# Binding an HMA domain with a helical minibinder

The target is an HMA (heavy-metal-associated) domain-containing protein from the Microgenomates group, and the sequence shown may be just one domain of it.

Target sequence: MKTGRAEAEGADAEANSMSEPHIQTVRISGITCGACVRLITRKLSQMEEVDAVVSVDLNGLVHAAVNKTCTEEDFEQALTGTLYTVESIQ

Starting binder, 85 residues: SERAEARRILRTALRYYREVKRRSRSPEGLRVIDEFLEYAKKDMEYLKIFMAITQEAAEAGDAEMERVIADDVPFLRRKIAEARQ

Predicted structure:
Amino acid sequence: MKTGRAEAEGADAEANSMSEPHIQTVRISGITCGACVRLITRKLSQMEEVDAVVSVDLNGLVHAAVNKTCTEEDFEQALTGTLYTVESIQ
Amino acid sequence: SERAEARRILRTALRYYREVKRRSRSPEGLRVIDEFLEYAKKDMEYLKIFMAITQEAAEAGDAEMERVIADDVPFLRRKIAEARQ
């Protein structure tokens, strides 16, 4: 039996994986008629972590190009004062 | 309740709209928004649209606010026409 002291061969992989651009998919509640996609786009685009809002669709699905992974709380804070809320990050 | 929520949304949106009216140099745009508001008082979906447009406009700098108003006028005219049917 192999004693599993796996010296993590990628022990420093975590240090190299930070801050790479990637897409987060966020589900936002309150988008019922397609109106004001521009407001959501503006609010999310103001986040330092967000490089671009790639799309906002009528089902409430938002694709955000981020330079750092955001939490639900981060996205929710960007929408403070609006009628829109974050349901989940997918 | 939905009636209480609508009243809260309308109150907030009207605060935004008062600021927009103070700043805007687009009397035609404001006339369309005023007309739309009458339908927004009666329909939650229209009210949510009114809230979003007025909030975006109010939060924008003056030049961008005028673009927001101009961009939304054709959409609002269509919604008004739909409501009148």

The target's site combines helical residues (Ala35, Cys36, Arg38, Leu39, Arg42, Lys43) with loop residues (Thr32, Cys33, Gly81, Thr82, Leu83, Tyr84). Nothing here rests on measurement; every structure and outcome is predicted.

Each step edits the parent sequence, meaning the best design so far, and is compared with it. Edited residues always belong to the binder, and the residues they contact belong to the target.

## Step 1: His16, Ser45 and Val51

What happens with histidine in place of Tyr16, serine in place of Glu45 and valine in place of Met51? Tyr16 has no lasting contact, Glu45 grazes Cys33, and Met51 rests against Leu83.

The variant ranks worse and is dropped. Its placement on the target is uncertain, so contacts cannot explain the result.

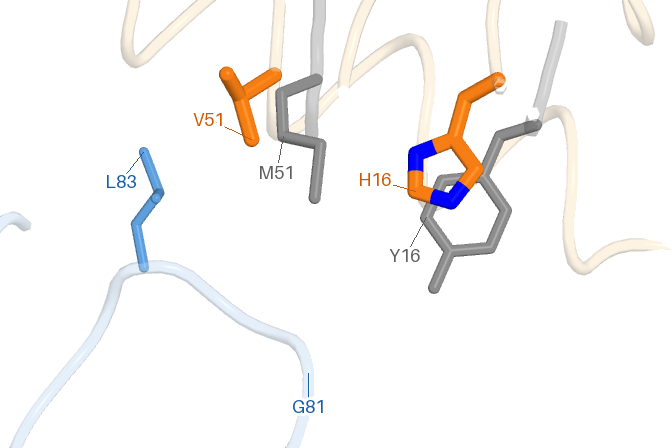
Val51 and His16 are shown with target Gly81 and Leu83, with old side chains gray, new ones orange and target residues blue. These views use one predicted model apiece and draw its polar contacts as dashes; the text follows the consensus of the predictions, so the two can differ.

## Step 2: Ile45 and Asp56

How does the binder fare with isoleucine in place of Glu45 and aspartate in place of Glu56? Glu45 grazes Cys33, while Glu56, on helix 3, lies against Arg38, Leu39 and Arg42, forming salt bridges with both arginines.

Predicted binding is greatly improved, and this becomes the parent sequence. Asp56 keeps both bridges without the packing, and Ile45 makes no lasting contact. Binder Val68 now meets Arg38, while Ile49 eases off Cys33. The shorter acid may fit the arginines better, though either edit could contribute.

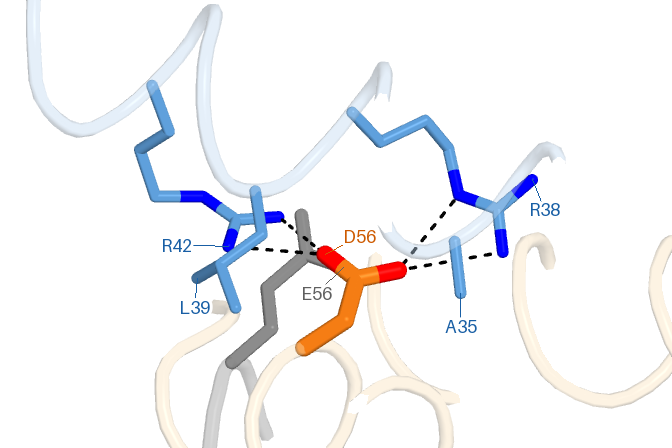
Asp56 is shown with target Ala35, Arg38, Leu39 and Arg42.

## Step 3: Val48 and Ser56

What follows from valine in place of Lys48, which touches Leu83, and serine in place of Asp56, which bridges Arg38 and Arg42?

The pair is predicted to weaken binding sharply. Val48 still meets Leu83, but Ser56 only brushes Leu39 and Arg42. Losing the negative charge beside two arginines is a likely cause.

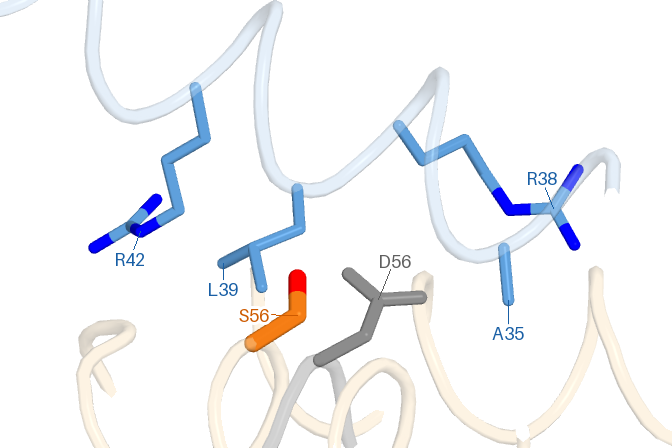
Ser56 appears with target Ala35, Arg38, Leu39 and Arg42.

## Step 4: Val51, Tyr56 and Tyr64

What about valine in place of Met51 and tyrosine in place of both Asp56 and Glu64? Met51 contacts Leu83, Asp56 pairs with both arginines, and Glu64, on helix 4, pairs with Arg42.

This design ranks far worse. Val51 retains Leu83, Tyr56 lies across Arg38, Leu39 and Arg42 with a backbone hydrogen bond to the last, and Tyr64 skims Arg42. Aromatic contact apparently cannot replace the salt bridges.

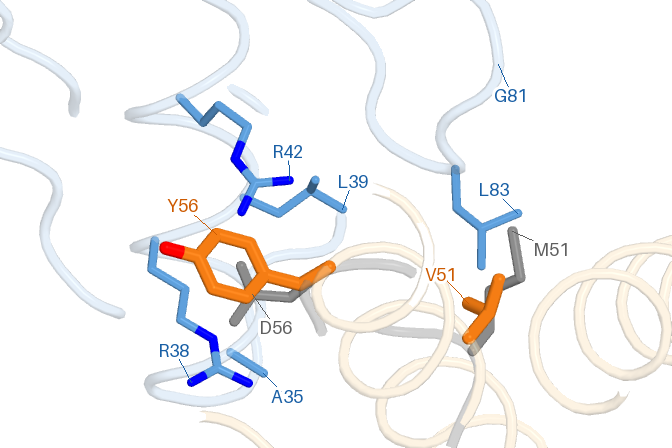
Tyr56 and Val51 appear with target Ala35, Arg38, Leu39, Arg42, Gly81 and Leu83.

## Step 5: Ile32 and Glu56

What is the effect of isoleucine in place of Val32 and glutamate in place of Asp56? Val32, on helix 2, has no regular target partner, whereas Asp56 holds both arginines.

Predicted binding is much reduced. Ile32 also lacks a partner, and Glu56 bridges only Arg38. Target Arg42 switches from binder Glu64 to Glu59. Together with step 2, this suggests that the acid's length matters as well as its charge.

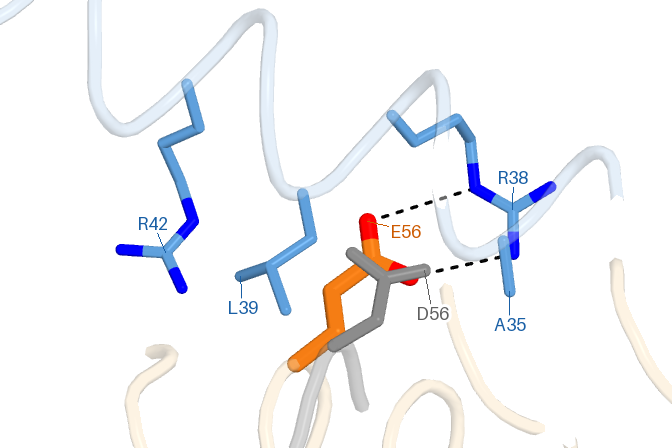
Glu56 is drawn with target Ala35, Arg38, Leu39 and Arg42.

## Step 6: Leu49, Asn68 and Ala71

What comes of leucine in place of Ile49, asparagine in place of Val68 and alanine in place of Asp71? Ile49 brushes Thr32 and Cys33. On helix 4, Val68 leans on Arg38 and Asp71 has no lasting contact.

The combination is predicted to be advantageous and becomes the parent sequence. Leu49 settles against Cys33, Asn68 adds a hydrogen bond to its Arg38 contact, and Ala71 grazes that arginine. Closer loop packing and a polar partner for Arg38 may both help.

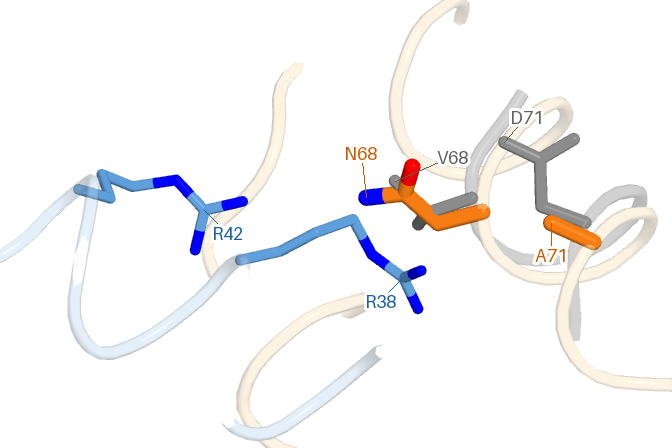
Asn68 and Ala71 are shown with target Arg38 and Arg42.

## Step 7: Val9, Arg48 and Gly53

What happens with valine in place of Ile9, arginine in place of Lys48 and glycine in place of Ile53? Ile9, on helix 1, joins Lys48 against Leu83, and Ile53 covers Ala35.

These edits are predicted to be severely damaging, and no reliable arrangement of the complex emerges. Trimming two hydrophobic side chains may cost packing, and glycine could loosen helix 3.

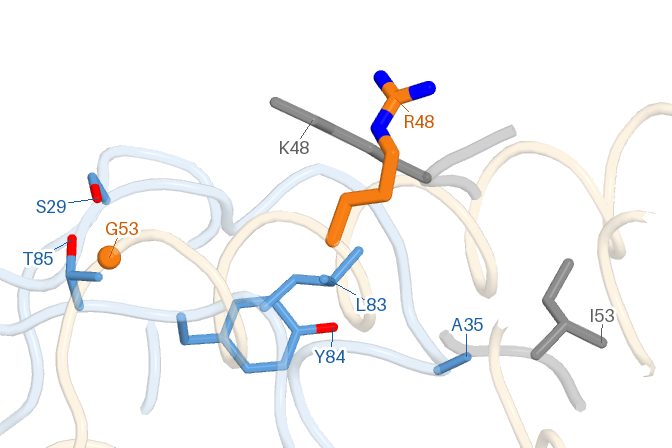
Arg48 and Gly53, laid onto the earlier design's pose, appear with target Ser29, Ala35, Leu83, Tyr84 and Thr85.

## Step 8: Gly64 and Gln72

How does the interface respond to glycine in place of Glu64 and glutamine in place of Asp72? These helix 4 acids pair with Arg42 and Arg38, respectively.

The edits are predicted to diminish binding. Gly64 loses contact, while Gln72 rests on Ala35 and hydrogen bonds to its backbone and to Arg38. Neutral contacts seem not to repay the lost charge pairing.

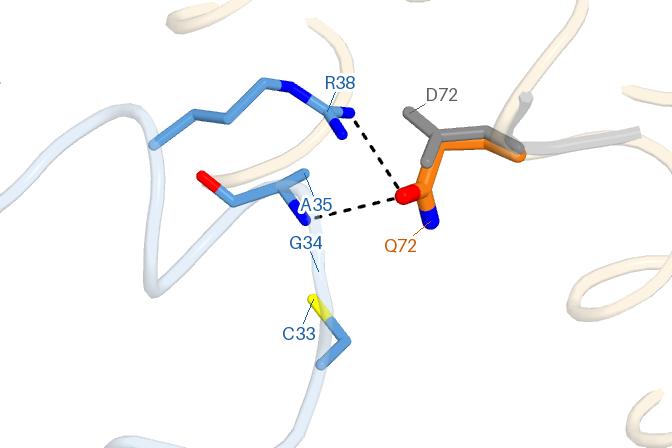
Gln72 appears with target Cys33, Gly34, Ala35 and Arg38.

## Step 9: Thr56 and Met75

What about threonine in place of Asp56, the partner of both arginines, and methionine in place of Phe75, which lies against Cys33?

The result ranks far worse. Thr56 trades the salt bridges for a hydrogen bond to the Ala35 backbone, Met75 hardly reaches Cys33, and binder Ile53 leaves Ala35. Both charge pairing and packing probably suffer.

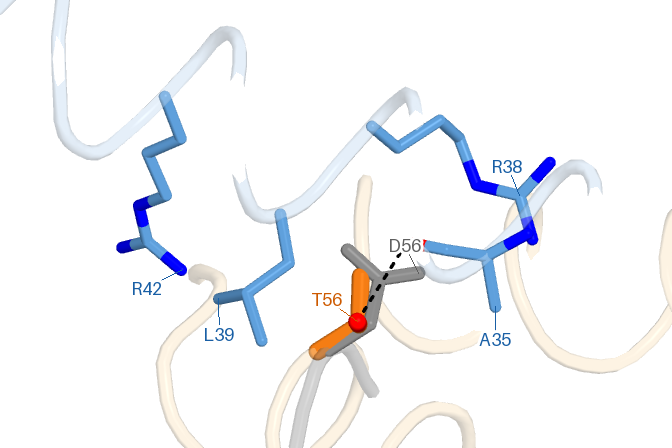
Thr56 is drawn with target Ala35, Arg38, Leu39 and Arg42.

## Step 10: Asn52, Ser55 and Asn59

What follows from asparagine in place of Ala52 and Glu59, with serine in place of Gln55? Along helix 3, Ala52 lightly touches Cys33, Ala35, Cys36, Leu39 and Tyr84. Gln55 contacts Leu39 and Thr82 and hydrogen bonds to the Gly81 backbone, and Glu59 pairs with Lys43.

Predicted binding is steeply reduced, with no dependable placement. Crowding at binder position 52 or the loss of polar links could be responsible.

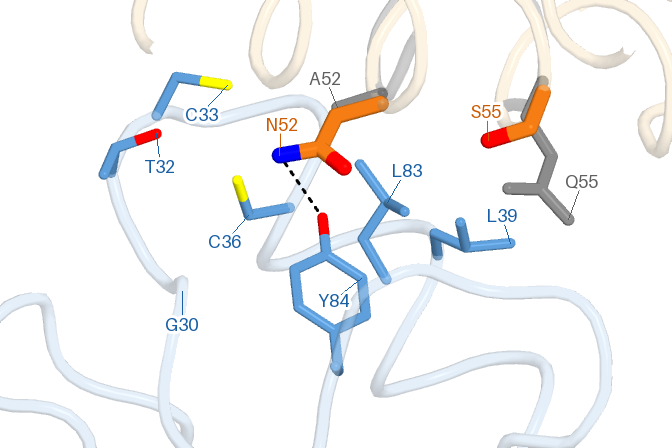
Asn52 and Ser55 appear with target Gly30, Thr32, Cys33, Cys36, Leu39, Leu83 and Tyr84.

## Step 11: Phe52 and Phe56

What does phenylalanine do in place of both Ala52, which skims Cys33, Cys36 and their neighbours, and Asp56, which bridges the arginines?

The pair is predicted to be highly damaging, and the binding geometry is unresolved. Plausibly, the rings add awkward bulk while removing a useful charge.

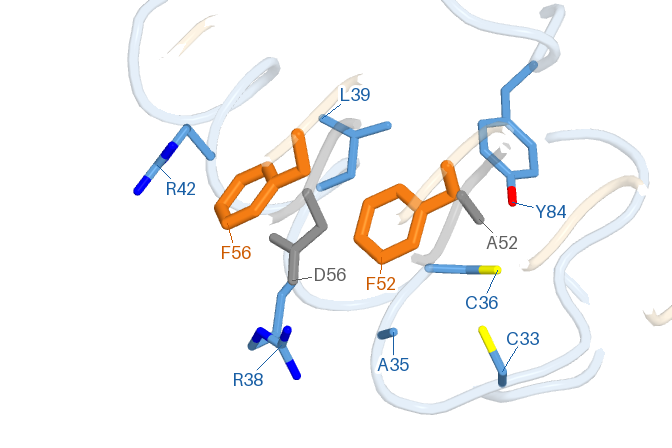
Phe52 and Phe56 appear with target Cys33, Ala35, Cys36, Arg38, Leu39, Arg42 and Tyr84.

## Step 12: Phe49, Trp52 and Arg59

How does the binder fare with phenylalanine in place of Leu49, tryptophan in place of Ala52 and arginine in place of Glu59? Leu49 contacts Cys33, Ala52 brushes the same patch, and Glu59 bridges Lys43.

It ranks far worse and finds no clear position. The rings may crowd the patch, and arginine may repel Lys43.

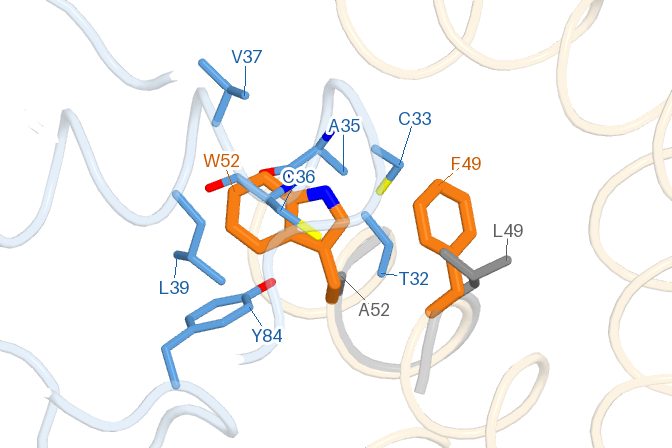
Phe49 and Trp52, laid onto the earlier design's pose, appear with target Thr32, Cys33, Ala35, Cys36, Val37, Leu39 and Tyr84.

## Step 13: Glu9, His49 and Tyr56

What comes of glutamate in place of Ile9, histidine in place of Leu49 and tyrosine in place of Asp56? The old residues meet Leu83, Cys33 and the two arginines, respectively.

This set is predicted to weaken binding greatly. Glu9 still touches Leu83, His49 contacts Cys33 and hydrogen bonds to Thr32, and Tyr56 covers Arg38 and Leu39 and hydrogen bonds to Arg42. Losing the Asp56 bridges and binder Asn68's hold on Arg38 probably outweighs these contacts.

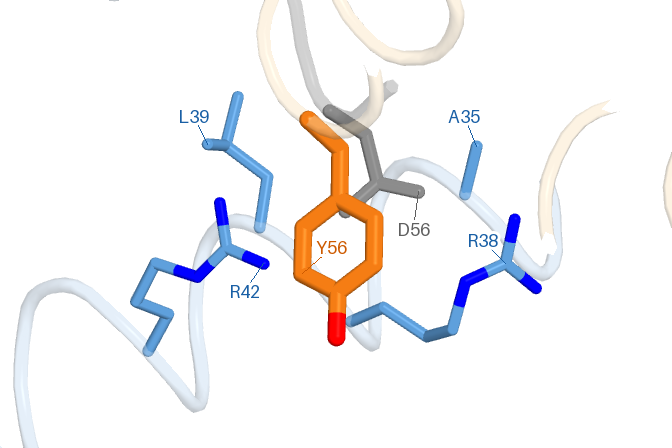
Tyr56 is shown with target Ala35, Arg38, Leu39 and Arg42.

## Step 14: Tyr52, Tyr59 and Phe68

What happens with tyrosine in place of Ala52 and Glu59, and phenylalanine in place of Asn68? Ala52 skims the cysteine patch, Glu59 pairs with Lys43, and Asn68 hydrogen bonds to Arg38.

Predicted binding is heavily reduced. No trustworthy complex emerges, so added bulk and lost polar partners are only possible explanations.

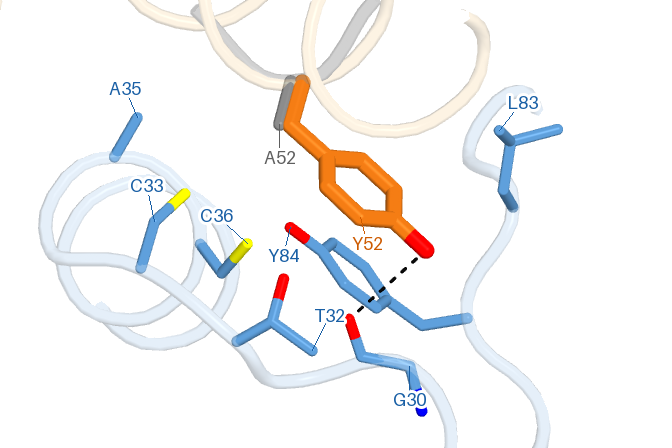
Tyr52 appears with target Gly30, Thr32, Cys33, Ala35, Cys36, Leu83 and Tyr84.

## Step 15: Phe52 and Phe53

What about phenylalanine in place of both Ala52, which grazes the cysteine patch, and Ile53, which covers Ala35?

The variant ranks worse. Phe52 lies against Cys33, Cys36, Leu83 and Tyr84, and Phe53 against Cys33 and Ala35. A ring can therefore fit here, perhaps with strain, but the added contacts do not explain the decline.

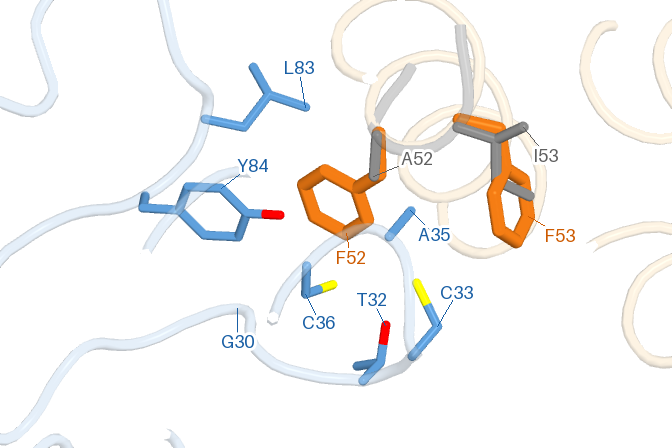
Phe52 and Phe53 appear with target Gly30, Thr32, Cys33, Ala35, Cys36, Leu83 and Tyr84.

## Step 16: Leu53, Met59 and Gln64

What is the effect of leucine in place of Ile53, methionine in place of Glu59 and glutamine in place of Glu64? Ile53 covers Ala35, and the acids bridge Lys43 and Arg42, respectively.

Together they are predicted to diminish binding. Leu53 only grazes Ala35, Met59 touches Lys43 without pairing charges, and Gln64 has no lasting contact. The missing salt bridges likely contribute.

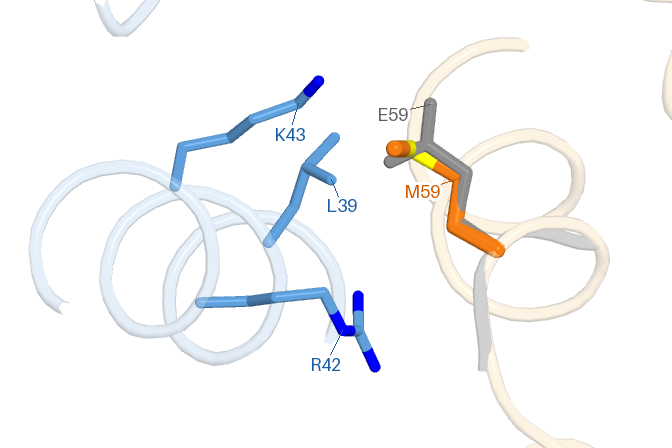
Met59 is drawn with target Leu39, Arg42 and Lys43.

## Step 17: Ala9, Arg48 and Arg53

What follows from alanine in place of Ile9 and arginine in place of Lys48 and Ile53? Ile9 and Lys48 contact Leu83, and Ile53 contacts Ala35.

The design ranks far worse, and its placement is doubtful. As in step 7, hydrophobic packing may be lost, here with extra positive charge near a basic surface.

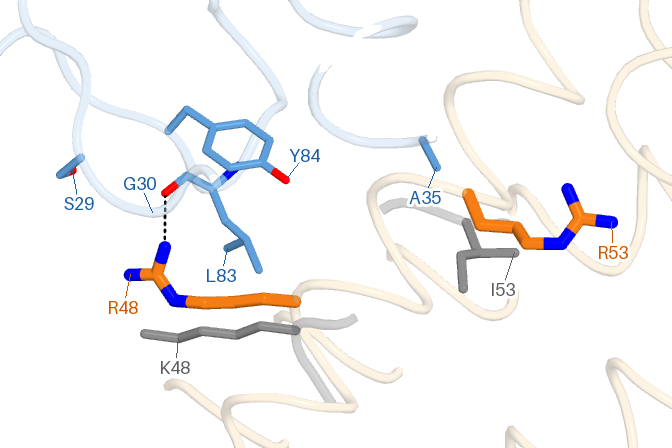
Arg48 and Arg53 appear with target Ser29, Gly30, Ala35, Leu83 and Tyr84.

## Step 18: Glu18, Phe51 and Lys71

What comes of glutamate in place of Arg18, phenylalanine in place of Met51 and lysine in place of Ala71? Arg18 has no regular target partner, Met51 rests on Leu83, and Ala71 grazes Arg38.

The edits are predicted to be tolerated, ranking about the same, and are not carried forward. Each new residue repeats its predecessor's contact pattern, suggesting some freedom at these positions.

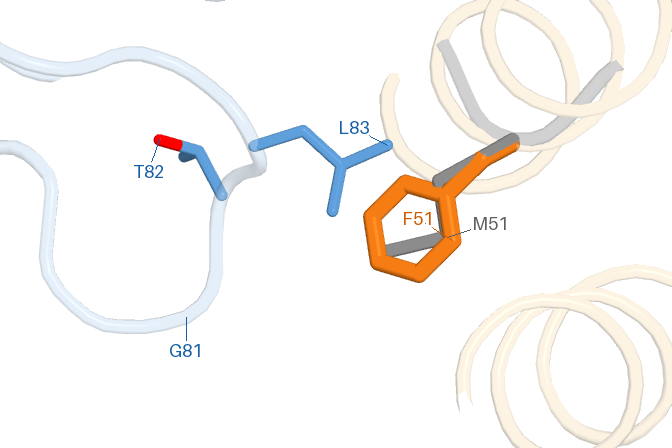
Phe51 is shown with target Gly81, Thr82 and Leu83.

## Step 19: Lys55 and Tyr71

What happens with lysine in place of Gln55 and tyrosine in place of Ala71? Gln55 contacts Leu39, Thr82 and the Gly81 backbone, while Ala71 brushes Arg38.

The pair is predicted to be very damaging, and the binder sits differently. Lys55 meets target Glu20 and His22, while Tyr71 lies against target Ser55, Asp57, Leu61 and His63, with hydrogen bonds involving backbone atoms. Replacing Gln55 with a positive residue may disfavor the original, basic site.

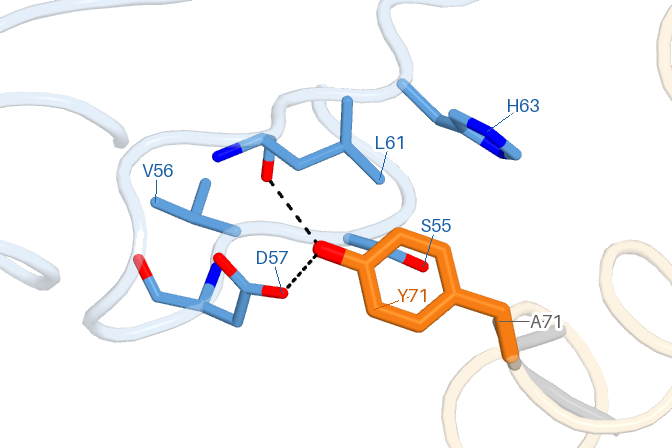
Tyr71 appears with target Ser55, Val56, Asp57, Leu61 and His63, with the old binder laid onto the new pose.

## What this target wants from a binder

The best design comes from step 6. It carries Ile45, Leu49, Asp56, Asn68 and Ala71, ranks far better than the start, and has a confidently predicted interface.

Final sequence: SERAEARRILRTALRYYREVKRRSRSPEGLRVIDEFLEYAKKDMIYLKLFMAITQDAAEAGDAEMERNIAADVPFLRRKIAEARQ

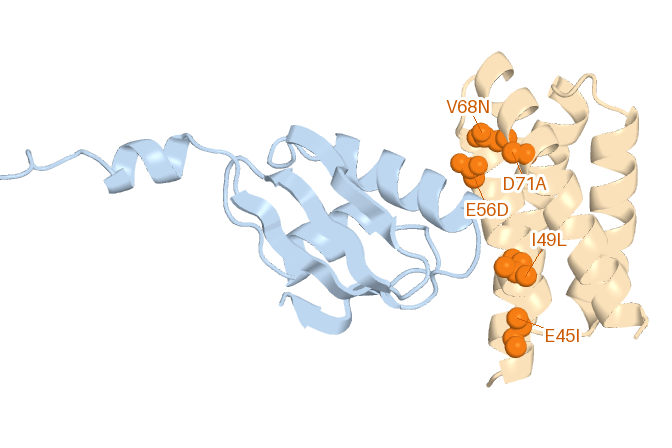
The final complex shows the target in pale blue and the binder in pale orange, with side chains that differ from the start as orange spheres.

Because every step combines edits, preferences at single positions are inferences. The predictions favor acids facing target Arg38, Arg42 and Lys43. The clearest case is a short aspartate at binder position 56, supported by Glu59, Glu64 and Asp72. Binder Asn68 and Gln55 add hydrogen bonds to Arg38 and the Gly81 backbone, respectively.

Beside this polar network, the predictions favor nonpolar packing: binder Leu49 and Phe75 on target Cys33, Ile53 on Ala35, and Ile9, the Lys48 chain and methionine or phenylalanine at position 51 around Leu83. They favor keeping position 52 as small as alanine. They disfavor designs that neutralize the interface acids, bring positive charge to positions 53, 55 or 59, or trade salt bridges for aromatic bulk.